The target was TsaE, a bacterial protein that helps make threonylcarbamoyladenosine, a modified base in tRNA.

Its site of interest lay around a glycine-rich loop and the helix that follows it, bordered by other loops bearing aromatic, aliphatic and charged side chains.

The target sequence: MNTRVFESFSDKETFDIAFRIANNLKAKTGSVVVCLDGDLGVGKTVFAKGFGAGLGIKRDIVSPTFNIVKSYEGDKRLHHFDVYRISDISELDEIGFDEFIYDDAIVLIEWSKLIEEALPTNIIRVFISKDLEKGFDYRKIAVEGIDDEDFGN

The starting binder, a 90-residue minibinder: MPKMSRAEFLEMVRAEAEELAEELGAEELVDYVMRLVEAELDRNKSEYVAALKELEKYIEGFPLEERRRFFRFMDEIDEEVDEYLREQQQ

Co-folded model of the target and the binder:
Amino acid sequence: MNTRVFESFSDKETFDIAFRIANNLKAKTGSVVVCLDGDLGVGKTVFAKGFGAGLGIKRDIVSPTFNIVKSYEGDKRLHHFDVYRISDISELDEIGFDEFIYDDAIVLIEWSKLIEEALPTNIIRVFISKDLEKGFDYRKIAVEGIDDEDFGN
Amino acid sequence: MPKMSRAEFLEMVRAEAEELAEELGAEELVDYVMRLVEAELDRNKSEYVAALKELEKYIEGFPLEERRRFFRFMDEIDEEVDEYLREQQQ
Repeated sequence: MNTRVFESFSDKETFDIAFRIANNLKAKTGSVVVCLDGDLGVGKTVFAKGFGAGLGIKRDIVSPTFNIVKSYEGDKRLHHFDVYRISDISELDEIGFDEFIYDDAIVLIEWSKLIEEALPTNIIRVFISKDLEKGFDYRKIAVEGIDDEDFGN
Repeated sequence: MPKMSRAEFLEMVRAEAEELAEELGAEELVDYVMRLVEAELDRNKSEYVAALKELEKYIEGFPLEERRRFFRFMDEIDEEVDEYLREQQQ
């Protein structure tokens, strides 16, 4: 599996890249776990919204600030996690985390570093970073854990 | 027709930063946040880099839970800035 890098020069492009990634992943059977991380103030929410749209979700995606997880129905089910409030990994057992990540669904996890030891071995990692030499709106979107075939150009 | 002026937007951001600063007991936080947001709105690269460095250094002294709360806040601010800029283009 390879790292694929996308370059974005606007919120719209970031949204569209996330849309394309999610739309490609819809065809996979079983659980697909995607970890979304990035630099401070990088626009992870824009990515999450495009990702949800790519799955055919008609509702606006919002970070589940206080509830840890929120689920959406579309062409494929999405479980959107934000685990920043987790201080002890045993809290994941209380919400039935394993049931979500082994569901026939796509699982999008923000702040996944906090729960690294609870993650399955076969995950997709998305990291969004800035490069101000390329402009304020520039984002580099690095995706690990996918094959080039999955993004059939 | 713009929906919110620059001054109105910055006042909103300042109010949000003041609420967080009170929550964390960190009054200086407001000035760091405002400097960064203003630099972003002005597309001032050198000021943004300087402001970001100062802000990161300031929050390094915070307990881990407070730093996490701050990072969540900055994600929210980033979303508000992006929406403001998008609306100015309509």

Nothing here was measured: the structures were computed, and the effect of each change was inferred from how a model judged the interface. At each step, a script changed the parent, meaning the best design so far. The first parent was the starting binder, which the model could not place confidently on the target.

## Step 1: A loop and two helices

We began with R43L in a binder loop, Y48Q in helix 3, and R68K and E79Q in helix 4. Without a reliable pose, the old residues had no known partners.

This variant was predicted to bind worse. It had no dependable placement either, so there were no contacts to explain why.

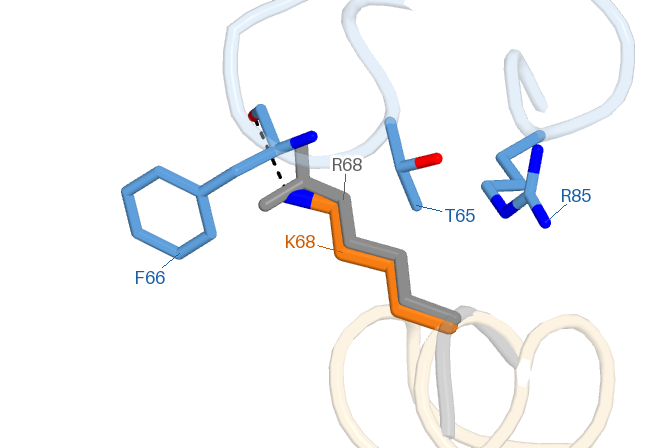
R68K near the target's Thr65, Phe66 and Arg85, with the old binder laid onto the new pose; in the close-ups, old side chains are gray, new ones orange and target residues blue. Dashes in these pictures mark polar contacts in a single prediction; the discussion ignores those that don't recur across predictions.

## Step 2: Mostly polar replacements

Next came R43A in the loop, with M74Q, E79D and R86Q in helix 4. Again, we could not say what the original side chains touched.

Predicted binding was worse than the parent's. The pose stayed uncertain, and we kept the starting sequence.

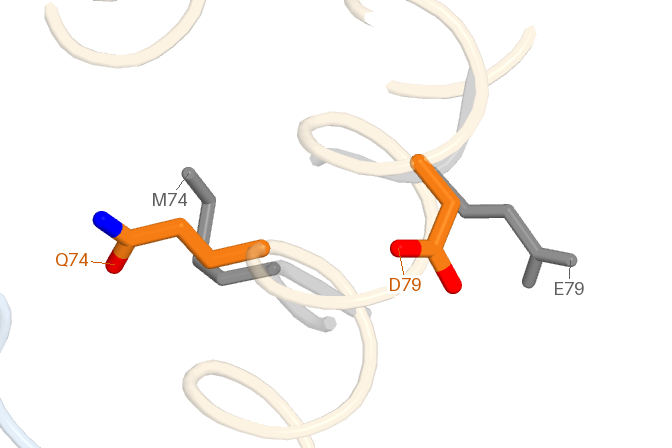
E79D and M74Q, with the old binder laid onto the new pose and no target residue close enough to draw.

## Step 3: Positions 39 and 48

A39L enlarged a small side chain in helix 2, while Y48I replaced an aromatic ring in helix 3. Neither old residue had an established contact.

The pair was also predicted to bind worse. The added aliphatic surface brought no settled pose, and the cause of the decline remained unclear.

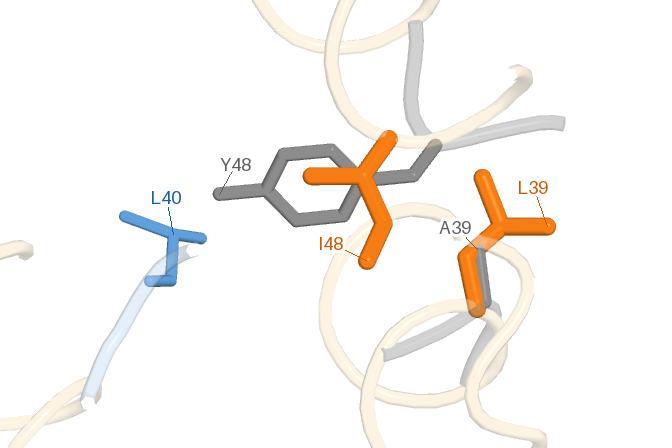
Y48I and A39L with the target's Leu40, the old binder laid onto the new pose.

## Step 4: Aliphatic side chains and a lysine

E40L in helix 2 came with R68K, F71I and R72V in helix 4, all at positions whose partners were still unknown.

The model predicted worse binding and again found no convincing placement. We could not single out any one change, and the parent stood.

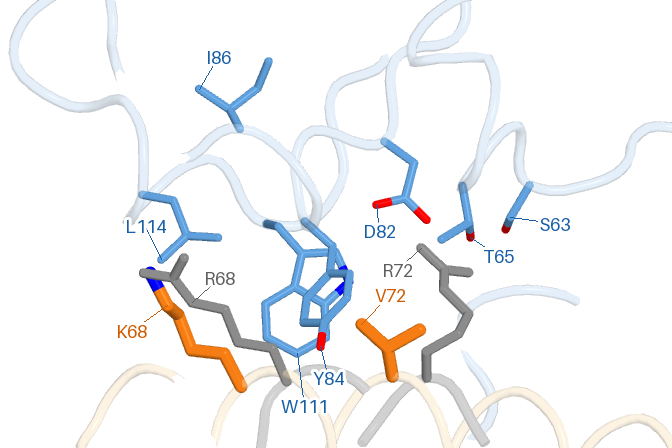
R68K and R72V, with target residues including Asp82, Tyr84, Trp111 and Leu114.

## Step 5: One methylene

D75E lengthened an acidic side chain in helix 4 by one carbon. The aspartate had no contacts we could trust.

This design was predicted to bind better, and a confident pose appeared. The binder's Glu75 formed a salt bridge with the target's Lys44, and it hydrogen-bonded to and packed against the target's Trp111, although it also lay near the like-charged Glu110. Since the charge was unchanged, reach was the likely explanation: glutamate could probably extend to partners that aspartate could not. D75E was carried forward.

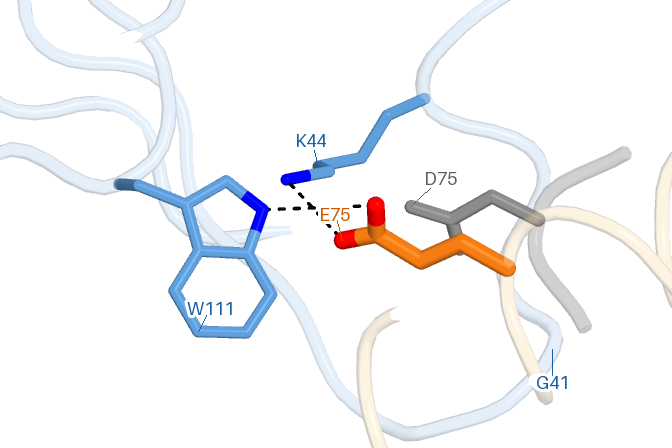
D75E with the target's Gly41, Lys44 and Trp111.

## Step 6: Helix 4 and position 39

We then had A39L, R69I, R72T and E75Y. The binder's Ala39 had grazed the target's Phe136, and Arg69 had brushed its Tyr84. Arg72 had paired with the target's Asp82 while lying against Tyr84 and Trp111, and Glu75 had held Lys44 and Trp111.

The variant was predicted to bind far worse, and the pose dissolved. Removing the charged partners of Asp82 and Lys44 was a plausible cause, though the four changes could not be separated.

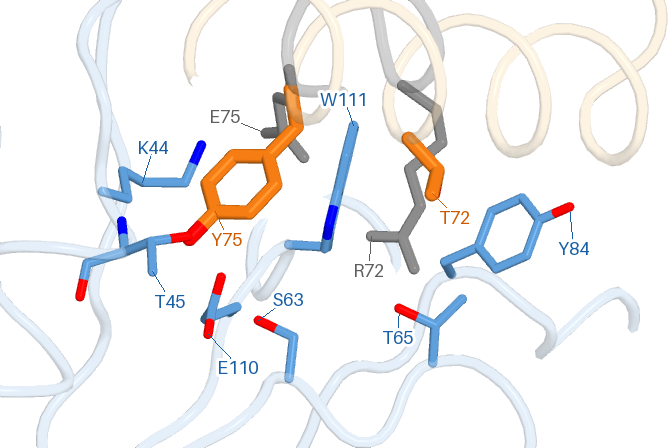
E75Y and R72T, with target residues including Lys44, Tyr84, Glu110 and Trp111.

## Step 7: Position 40

E40P acted alone, in helix 2, where the binder's glutamate had rested against the target's Phe136.

Far worse binding was predicted, with no reliable pose. Proline lacks the amide hydrogen that a helix uses for its backbone hydrogen bonds, so it may have distorted helix 2 as well as removing the contact.

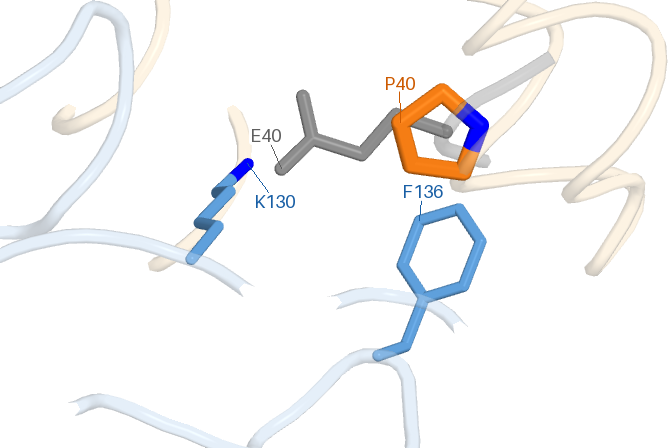
E40P with the target's Lys130 and Phe136, the variant laid onto the earlier design's pose.

## Step 8: Position 72

R72P replaced the helix 4 arginine that had bridged to the target's Asp82 and packed on its Tyr84 and Trp111.

The result was predicted to bind worse and could no longer be placed confidently. Proline offered neither charge nor reach, and it might also have bent the helix. This step could not distinguish those explanations.

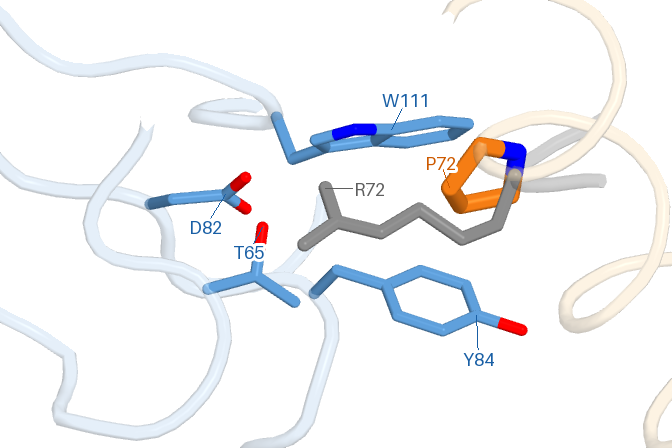
R72P with the target's Thr65, Asp82, Tyr84 and Trp111.

## Step 9: Charges along helix 4

R69E, R72D and E79K reversed three charges, and D78M removed another. The binder's Arg69 had lightly touched the target's Tyr84, and Arg72 had engaged Asp82 and the aromatic rings. Asp78 had packed on the target's Gly41 and hydrogen-bonded to the Gly43 backbone, while Glu79 had packed against and hydrogen-bonded to Thr45.

Predicted binding became far worse, and the pose was lost. An aspartate at binder position 72 would be expected to repel the target's Asp82, but the other changes could have contributed too. The parent remained the D75E design.

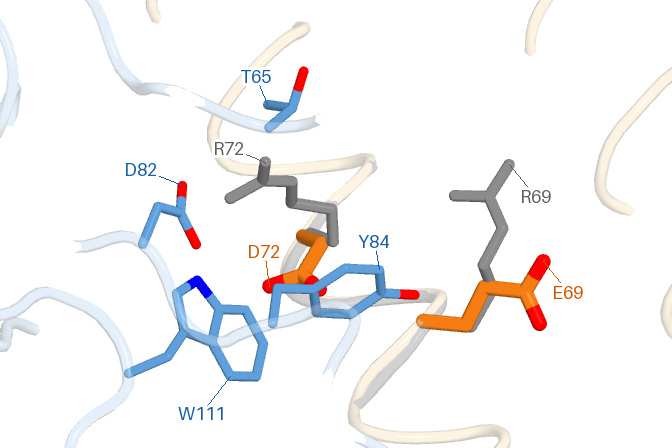
R72D and R69E with the target's Thr65, Asp82, Tyr84 and Trp111, the variant laid onto the earlier design's pose.

## Step 10: Positions 78 and 85

D78F and L85K both fell in helix 4. The binder's Asp78 had sat against the target's Gly41 and the backbone of Gly43, whereas Leu85 had no consistent partner.

Together they were predicted to bind far better. Phe78 packed on the target's Leu40 and Gly41, while Lys85 made no steady contact. Elsewhere, the binder's Glu75 no longer lay close to the target's Glu110, and Phe71 lost its packing on Leu40 and Trp111.

Covering the loop with an uncharged side chain and easing the repulsion may both have helped, although neither change was tested alone. Both were carried forward.

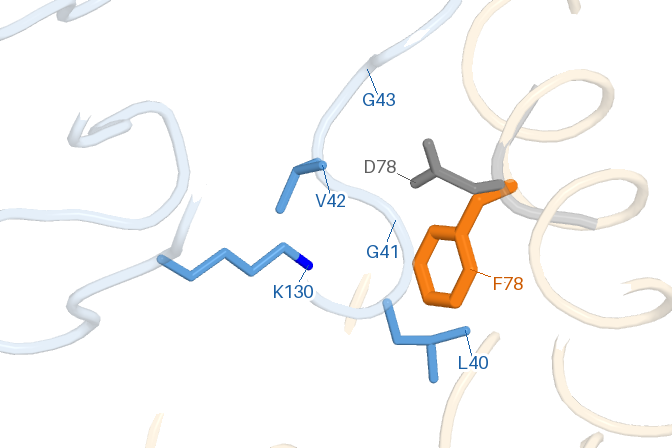
D78F with the target's Leu40, Gly41, Val42, Gly43 and Lys130.

## Step 11: Two arginines

R68K and R72A came next. The binder's Arg68 had lain on the target's Trp111 and Leu114, and Arg72 had maintained its salt bridge to Asp82 and its packing on Tyr84 and Trp111.

This design was predicted to bind worse, and we set it aside. Lys68 kept the arginine's packing, added the target's Tyr84, and hydrogen-bonded to the backbone of Tyr84 and Ile86. The binder's Phe71 regained Trp111, and its Arg86 paired with the target's Asp11. However, Ala72 touched only Tyr84, and Glu75 lost its hold on Trp111. The losses around position 72 seemed to outweigh the gains.

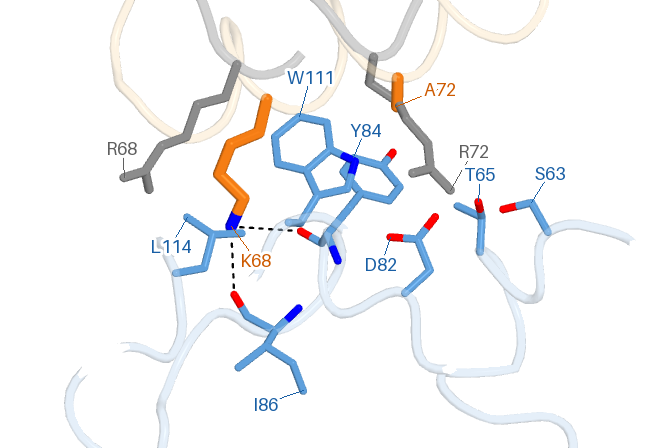
R68K and R72A, with target residues including Asp82, Tyr84, Ile86, Trp111 and Leu114.

## Step 12: Rings, a leucine and an aspartate

This step combined A39Y, R72L, E75W and E79D. The binder's Ala39 had skimmed the target's Phe136, and Glu79 had hydrogen-bonded to Thr45. Arg72 and Glu75 had formed salt bridges to Asp82 and Lys44, respectively, and both had touched Trp111.

The prediction was for far worse binding, without a trustworthy pose. As in step 6, the charges at 72 and 75 had gone together, which suggested that hydrophobic bulk was a poor substitute for them.

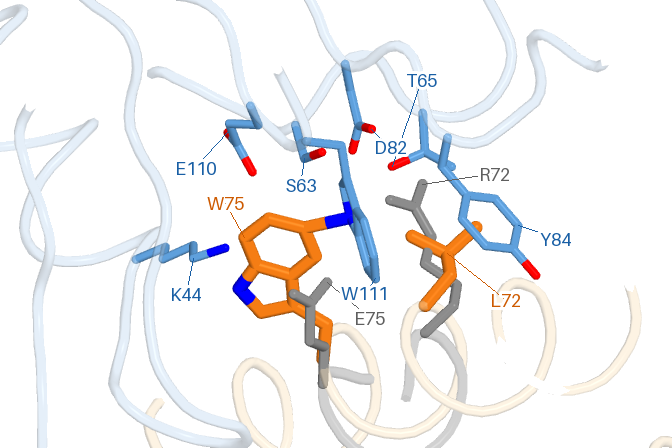
E75W and R72L, with target residues including Lys44, Asp82, Tyr84 and Trp111.

## Step 13: A ring at position 72

R72Y, on its own, put tyrosine where the binder's arginine had met the target's Asp82, Tyr84 and Trp111.

It was predicted to bind worse, so the arginine stayed. Tyr72 still packed on both rings and hydrogen-bonded to Asp82, but the salt bridge was gone, and the binder's Glu75 lost contact with Trp111. This was our cleanest hint that the position needed positive charge on a long, flexible side chain, a reading consistent with every replacement tried there.

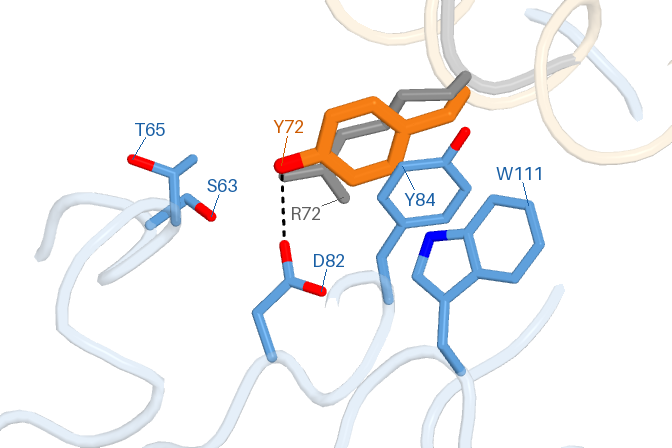
R72Y with the target's Ser63, Thr65, Asp82, Tyr84 and Trp111.

## Step 14: Helices 3 and 4

V49K in helix 3 joined M74Y, F78Q and D82N in helix 4. The binder's Val49 had just reached the target's Leu132. Met74 had packed on Leu40, and Phe78 on Leu40 and Gly41. The binder's own Asp82 had no stable contact.

The combination was predicted to bind better and became the parent. Lys49 packed on the target's Leu132 and formed a salt bridge with Glu133, and Tyr74 stayed against Leu40. Gln78 kept Gly41 and hydrogen-bonded to Lys130, while Asn82 hydrogen-bonded to Asp11. The binder's Arg68 also gained packing and a backbone hydrogen bond with the target's Tyr84.

There were costs. The binder's Arg43 left the target's Phe136 and Asp137, Glu40 came near the like-charged Asp137, and Glu75 lost its salt bridge to Lys44. The new polar pairings probably compensated, though no single change could take the credit. Evidently, position 78 did not require a ring.

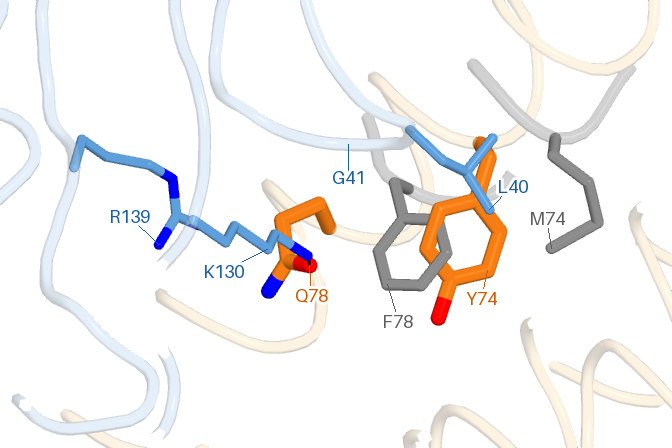
F78Q and M74Y with the target's Leu40, Gly41, Lys130 and Arg139.

## Step 15: Positions 45 and 52

K45V and L52E both lay in helix 3. The binder's Lys45 had packed on the target's Leu132 and Phe136 and paired with Glu133, while Leu52 had only grazed Leu40.

Predicted binding was about the same, and the parent was retained. Val45 preserved the packing but gave up the salt bridge. Glu52 gained one with the target's Lys130, which lost its hydrogen bond to the binder's Gln78. The gains and losses may simply have cancelled.

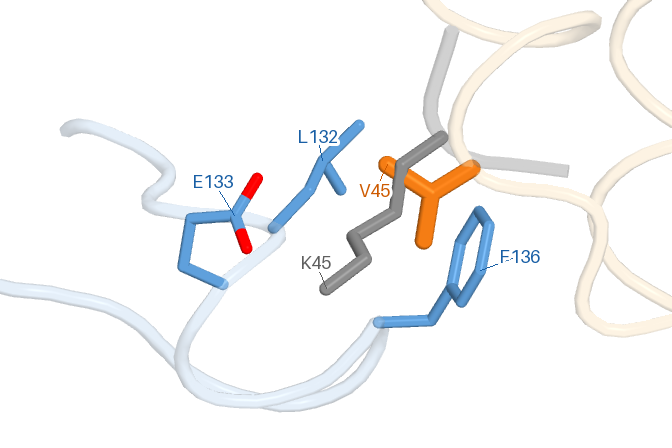
K45V with the target's Leu132, Glu133 and Phe136.

## The design and its interface

The best design came from step 14. Relative to the start, it carried V49K, M74Y, D75E, D78Q, D82N and L85K. It had a confident pose and was predicted to bind far better than the starting binder.

Its sequence: MPKMSRAEFLEMVRAEAEELAEELGAEELVDYVMRLVEAELDRNKSEYKAALKELEKYIEGFPLEERRRFFRFYEEIQEEVNEYKREQQQ

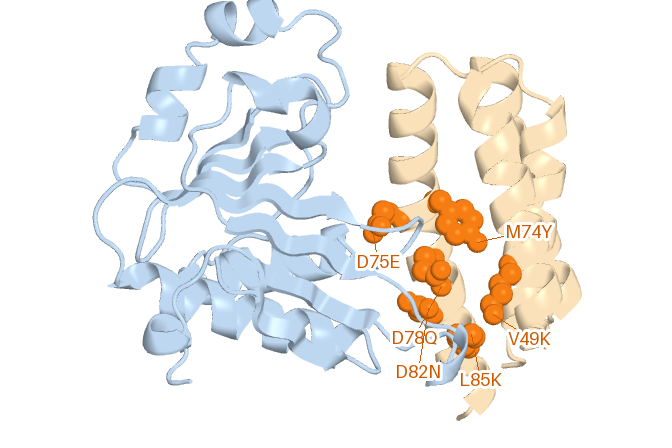
The final complex, with the target pale blue, the binder pale orange and the side chains that differ from the start as orange spheres.

So what did this target want? The predictions favored an interface carried by the binder's helix 4, with the clearest evidence for glutamate at 75 and arginine at 72. In the final model, Glu75 lay against the target's glycine-rich loop and hydrogen-bonded to the backbone of Val42, Gly43 and Lys44, so its apparent value went beyond the earlier salt bridge. Arg72 paired with the target's Asp82, packed on Tyr84 and hydrogen-bonded to the Pro64 backbone.

Around them, the modelled interface used large side chains to cover hydrophobic patches, though these were not tested individually. The binder's Phe70, Phe71 and Tyr74 covered the target's Leu40, while Leu64, Arg68 and Phe71 shared the patch formed by Trp111 and Leu114. From helix 3, Lys45, Tyr48 and Lys49 lay over the target's Leu132, with the lysines reaching Glu133.

Toward the end of helix 4, the favored design had neutral amides at 78 and 82, facing the target's Lys130 and Asp11, and positive charges at 85 and 86, facing its Asp137 and Asp11.

The predictions argued against proline at binder positions 40 and 72, against shortening Glu75 to aspartate, and against giving up the charge at 72, even for a ring that preserved the packing. Bulky aromatics at 75 also fared poorly, though they were only seen alongside other changes.